The surface this nanobody covered on its target, a YdhR family protein from Actinomycetota, was mostly helical. It offered serines and alanines, some larger nonpolar side chains and a scattering of charges.

Here is the target: MHAIMITFDLVDMSPERYARVSAELAPSFAAVPGLLTKLWLSDVDHTRRGGLYLFTDAPSADSFLASALARSVAQNPHFGDLNVQRFAVDETATALTQPGITVVPAPVTT

And here is the starting nanobody: EVQLQESGGGLVQAGGSLRLSCAASGSISRFYSMGWYRQAPGKQREVVAVIFSPGSTLYVDSVKGRFTISRDNAKNTVYLQMNSLKPEDTAVYYCNVEDARDLSKEEWGKGTLVTVSS

Predicted starting complex, target first:
Amino acid sequence: MHAIMITFDLVDMSPERYARVSAELAPSFAAVPGLLTKLWLSDVDHTRRGGLYLFTDAPSADSFLASALARSVAQNPHFGDLNVQRFAVDETATALTQPGITVVPAPVTT
Amino acid sequence: EVQLQESGGGLVQAGGSLRLSCAASGSISRFYSMGWYRQAPGKQREVVAVIFSPGSTLYVDSVKGRFTISRDNAKNTVYLQMNSLKPEDTAVYYCNVEDARDLSKEEWGKGTLVTVSS
């Protein structure tokens, strides 16, 4: 498993507008191939936002980072001080605290 | 493999409208995204509008309210309706698609020139 954390400041965008945009885009994030989950993040003051993305593997994470969806995040003028961090998941240690996390293969379409 | 054919570009006066079309043909799978990008001389290619498989859309701020992206899934065609055109919209417009199962599998059209005169 591979994790990505993307964080940014909201610039000239209200928390309410951010919530509406996020709700509209959520199905598009859910449809990203190899994305197991996205935790949507906010700091205490609701001025810094982001997501913690858990992918089945590093190639799926790489493909997302090069995608149209990720490019739109990176190029959004309302997202200041953009930070992207990448992590391989320590699956042995993670299983000791999160035994329910498993990699589920994407459905095969015929 | 997928082949993309753009059409609808041309010369138009400021305040005018154009409708771009991009038809996908060939070995076609379902798409995660279909979209329009543009590149003006001496500038980097930028996103204009994208429509995702669940139906949500993204626009660059400079075109919001003026441009509308839509798709016809039966025809594997994406459209860009461009209204209230400005000289700043002058660029080569490119169609892009991403595969529904592998986002690294993307295809680009050859581009169509849009020129907006003052």

Numbering runs sequentially along each chain, with no antibody scheme. Every structure was predicted and every outcome computed from it, with nothing measured. Each mutant was compared with its parent, the best design up to that point.

We begin in the binder's CDR3 with p.Glu106Phe, at a glutamate that formed a salt bridge with target Arg71. The modelled interaction got weaker. Phenylalanine only grazed target Ala66 and Arg71, and the lost charge pair was the likely cost.

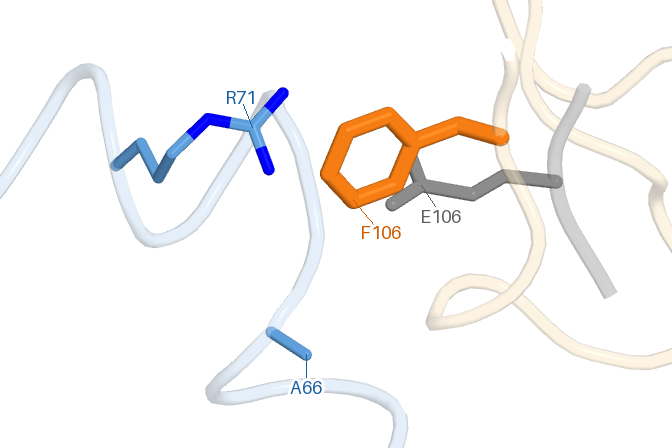
Here p.Glu106Phe is shown with target Ala66 and Arg71, the old side chain in gray, the new in orange and target residues in blue. Throughout, dashed lines are the polar contacts of just the one model drawn; a bond that most other predictions lack is treated as absent in the text.

Nearby, p.Asp102Ser replaced an aspartate that just brushed target Pro33 and Ser63. This mutation also weakened the modelled interaction. Serine still brushed Ser63, and such faint contacts did not explain the result.

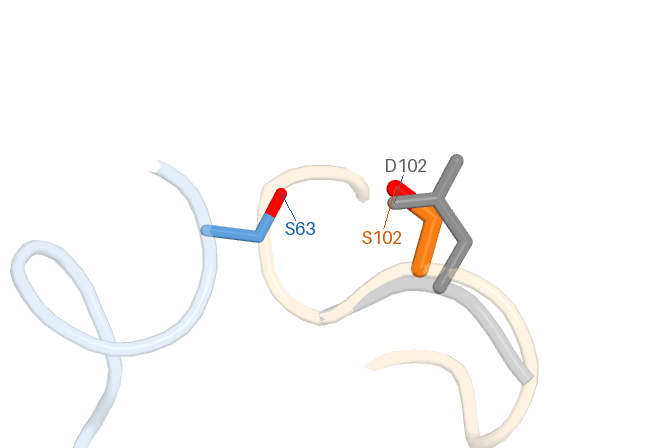
The mutation p.Asp102Ser appears beside target Ser63.

In the same loop, p.Leu103Tyr changed a leucine resting against target Pro33, Ser63 and Ser67. The modelled interaction became much weaker. No reliable binding arrangement emerged, perhaps because the ring was too large for the site.

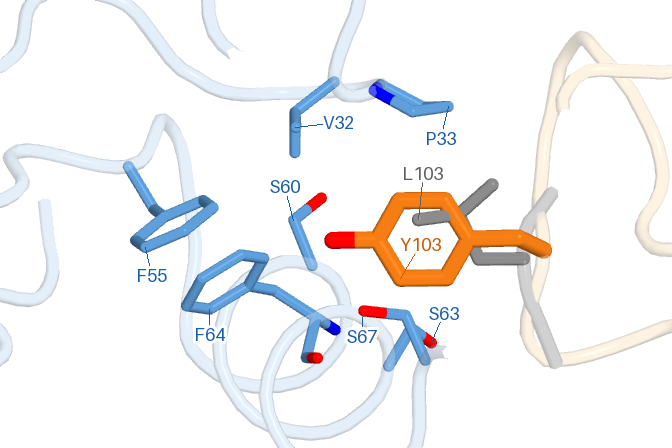
Target residues around p.Leu103Tyr include Pro33, Ser63, Phe64 and Ser67.

The CDR3 mutation p.Glu98Ile removed a glutamate that lay against target Ser67 and Ala68 and hydrogen-bonded to the latter's backbone. The result was a far weaker modelled interaction. The nanobody could not be placed with confidence, plausibly because a hydrocarbon side chain cannot hydrogen-bond to that backbone.

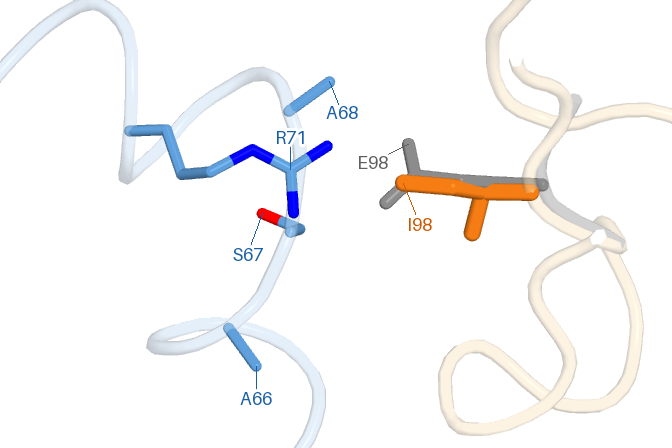
Laid onto the parent's pose, p.Glu98Ile is shown with target Ser67 and Ala68.

Over in CDR2, p.Thr57Tyr altered a threonine that scarcely reached target Leu25. The modelled interaction stayed about the same, and the parent was retained. Tyrosine made equally little contact, suggesting a peripheral position, although binder Val47 gained contacts with target Arg71 and Gln75.

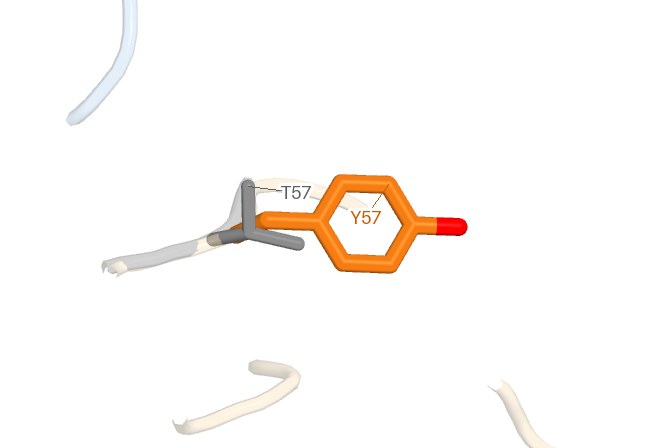
This view of p.Thr57Tyr has no target residue close enough to draw.

In CDR1, p.Tyr32Trp replaced a tyrosine that hydrogen-bonded to the backbone of target Ser28 and leaned on Ala31 and Val32. The modelled interaction weakened sharply. Tryptophan touched target Val32 and Leu69, but the larger ring apparently could not make up for losing the hydrogen bond and the Ala31 contact.

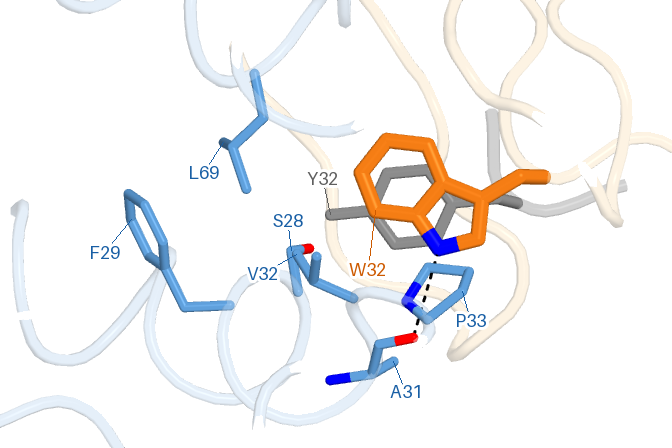
Target Ser28, Ala31, Val32 and Leu69 are drawn around p.Tyr32Trp.

With p.Leu103Thr, we return to the leucine on target Pro33, Ser63 and Ser67. The modelled interaction held roughly steady, so the parent stayed. Threonine remained against Pro33 and Ser67 and hydrogen-bonded to the backbone of Ser63, which may have offset its smaller nonpolar surface.

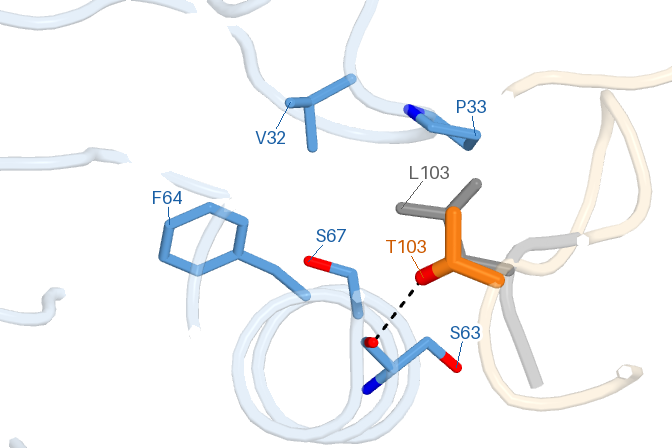
Here p.Leu103Thr appears with target Pro33, Ser63 and Ser67.

Next door, p.Ser104Arg changed a serine in only glancing contact with target Ser63. The modelled interaction got stronger, and this mutant became the parent. Arginine lay along target Asp62, Ser63 and Ala66, while binder Leu103 traded packing against Ser63 for a hydrogen bond from its own backbone. The longer reach probably helped, as may a positive charge near the aspartate, though no salt bridge appeared.

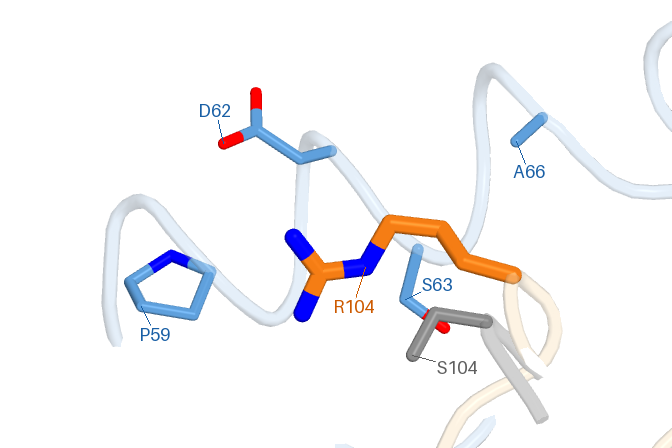
The mutation p.Ser104Arg is shown with target Pro59, Asp62, Ser63 and Ala66.

On that background came p.Tyr32Gln, at the tyrosine bonded to the target's Ser28 backbone and packed against Ala31 and Val32. A much weaker modelled interaction followed. Glutamine touched Ala31 and bonded to its backbone, but lost Ser28 and Val32. Together with tryptophan, this suggested that the site favored tyrosine's combination of ring and hydroxyl.

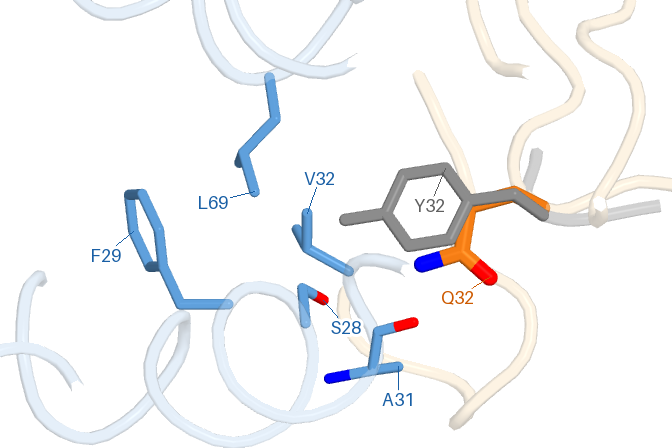
Target Ser28, Ala31 and Val32 accompany p.Tyr32Gln.

In CDR2, p.Ser56Asn replaced a serine that hydrogen-bonded to target Ser28 and the backbone of target Glu24. The modelled interaction strengthened, and the mutation joined Arg104 in the parent. Asparagine kept the Glu24 bond and packed against target Pro27 and Ser28. That broader contact presumably outweighed losing both the Ser28 hydrogen bond and binder Pro54's contact with that serine.

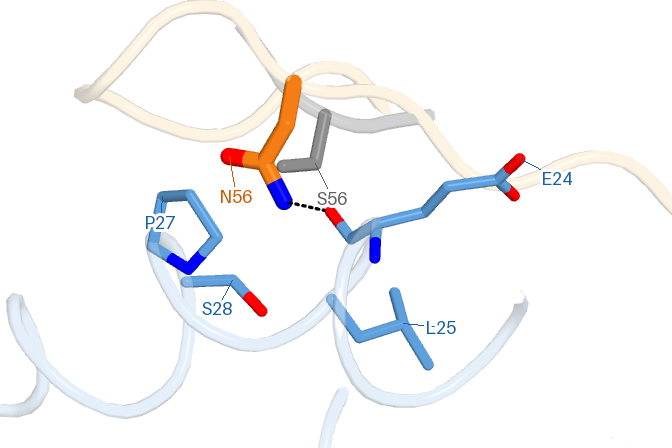
Here p.Ser56Asn is drawn with target Glu24, Pro27 and Ser28.

A little further along, p.Leu58Asp exchanged a leucine that sat against target Leu25. The modelled interaction got far weaker. No dependable pose was found, and a likely reason was the cost of pulling a charge out of water to face a nonpolar side chain.

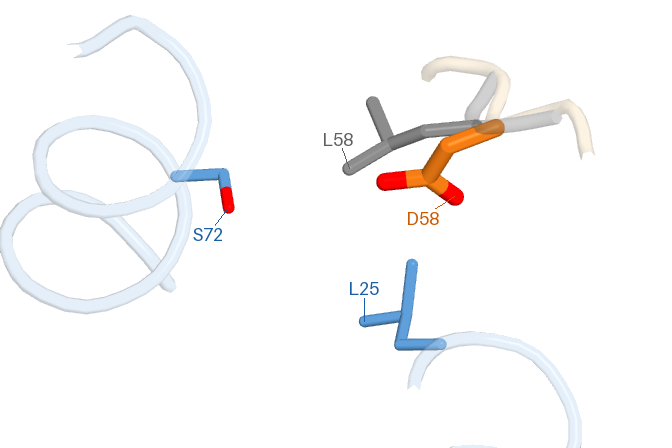
Overlaid on the parent's pose, p.Leu58Asp appears with target Leu25 and Ser72.

Now consider p.Leu103Ile. In this parent, the leucine touched target Pro33 and Ser67, and its backbone bonded to target Ser63. The modelled interaction came out weaker. Isoleucine packed against the same residues without that bond, and binder Arg104 lost target Asp62, although contacts formed elsewhere. Perhaps branching near the backbone fitted poorly when there was no hydroxyl, like threonine's, to compensate.

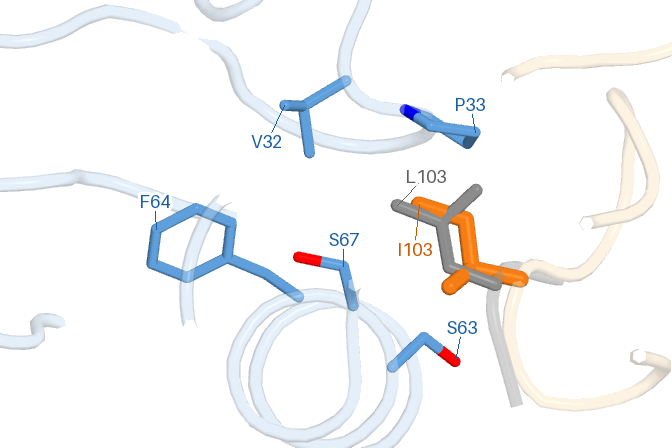
Target Pro33, Ser63 and Ser67 are shown around p.Leu103Ile.

The mutation p.Glu98Gln revisited the glutamate lying on target Ser67 and Ala68 and bonded to the Ala68 backbone. The modelled interaction grew stronger, making this mutant the parent. Glutamine stayed against Ser67 and bonded to the backbones of target Ala66 and Ala68. Binder Tyr37 and Val47 also settled against target Arg71, and the Val47 backbone bonded to target Gln75. An amide both donates and accepts hydrogen bonds, which probably suited this site better than carboxylate or hydrocarbon.

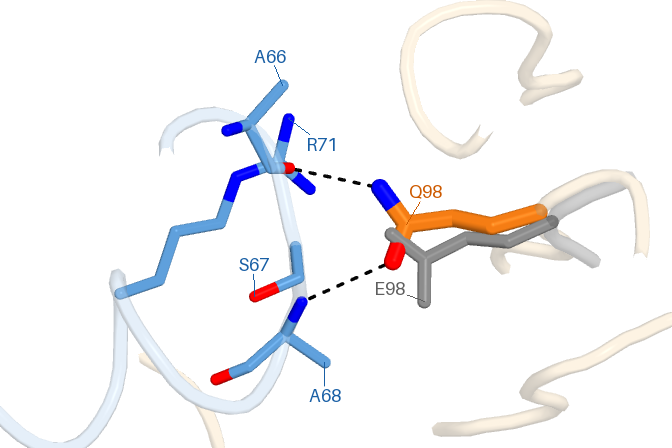
This view shows p.Glu98Gln with target Ala66, Ser67, Ala68 and Arg71.

Then came p.Leu58Arg, at a leucine now touching target Leu25 and Ser72. It left the modelled interaction much weaker. There was no convincing placement, as with aspartate, suggesting that this largely nonpolar patch disfavored charge of either sign.

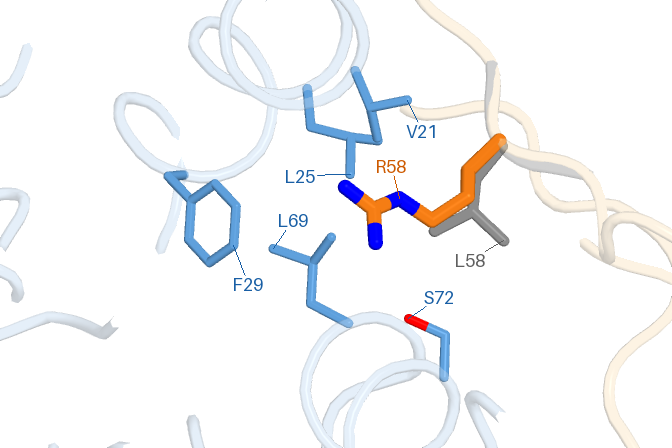
Laid onto the parent's pose, p.Leu58Arg is drawn with target Leu25, Phe29, Leu69 and Ser72.

Back in CDR3, p.Glu106Arg replaced the glutamate paired with target Arg71. The modelled interaction weakened greatly. No trustworthy complex emerged. Whereas phenylalanine had removed an attraction, arginine probably added repulsion as well.

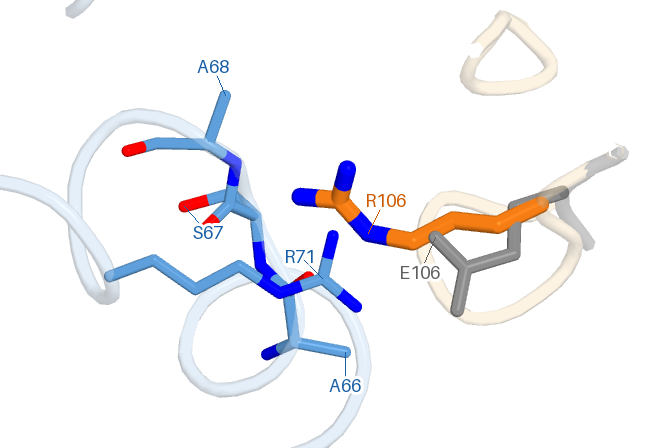
On the parent's pose, p.Glu106Arg is overlaid beside target Ala66, Ser67, Ala68 and Arg71.

In CDR2, p.Phe52Leu changed a phenylalanine that pressed against target Ser28 and Leu69. The modelled interaction turned out far weaker. The pose was uncertain, so we can only infer that leucine lacked the breadth and flat face needed there.

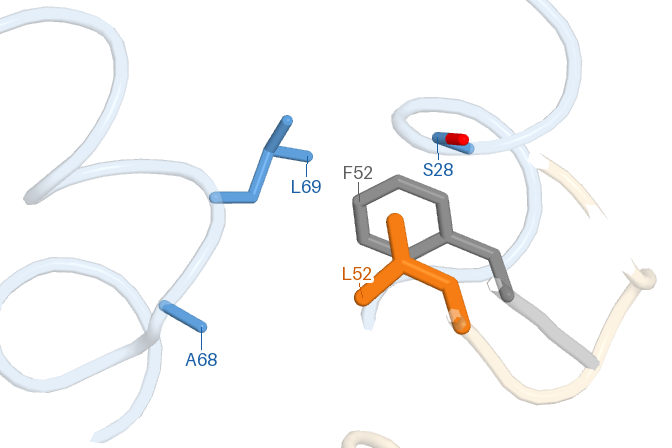
The mutation p.Phe52Leu appears with target Ser28, Ala68 and Leu69.

The best design therefore carried p.Ser56Asn, p.Glu98Gln and p.Ser104Arg. Its interface was confidently predicted, and its modelled interaction was much stronger than the starting nanobody's.

Here is its sequence: EVQLQESGGGLVQAGGSLRLSCAASGSISRFYSMGWYRQAPGKQREVVAVIFSPGNTLYVDSVKGRFTISRDNAKNTVYLQMNSLKPEDTAVYYCNVQDARDLRKEEWGKGTLVTVSS

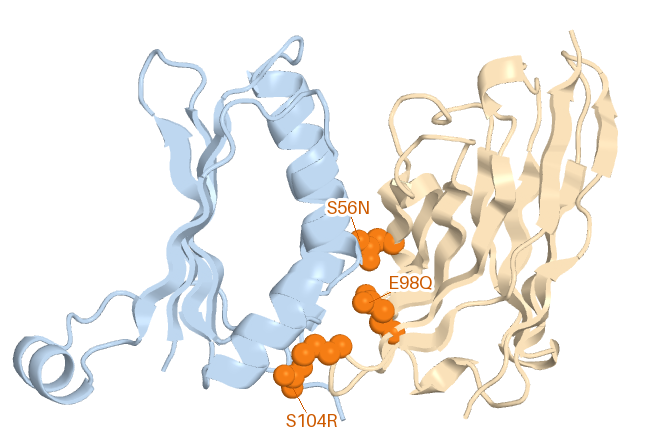
The whole final complex shows the target in pale blue and the binder in pale orange, with the side chains from p.Ser56Asn, p.Glu98Gln and p.Ser104Arg as orange spheres.

So what did this target want from a binder? The predictions favored well-fitted packing: Tyr32 with its ring on target Ala31 and Val32 and its bond to the Ser28 backbone, aromatic Phe52 against target Leu69, and nonpolar Leu58 against target Leu25. At binder position 103, leucine and threonine served about equally.

Around these, they favored amides at binder positions 56 and 98 to bond with the target's backbone, a long arginine at 104 beside target Asp62, and an acidic side chain at 106 opposite target Arg71. They disfavored charge at binder position 58, tyrosine or isoleucine at 103, isoleucine at 98, serine at 102, the tested replacements for the rings at 32 and 52, and removing or, especially, reversing the charge at 106.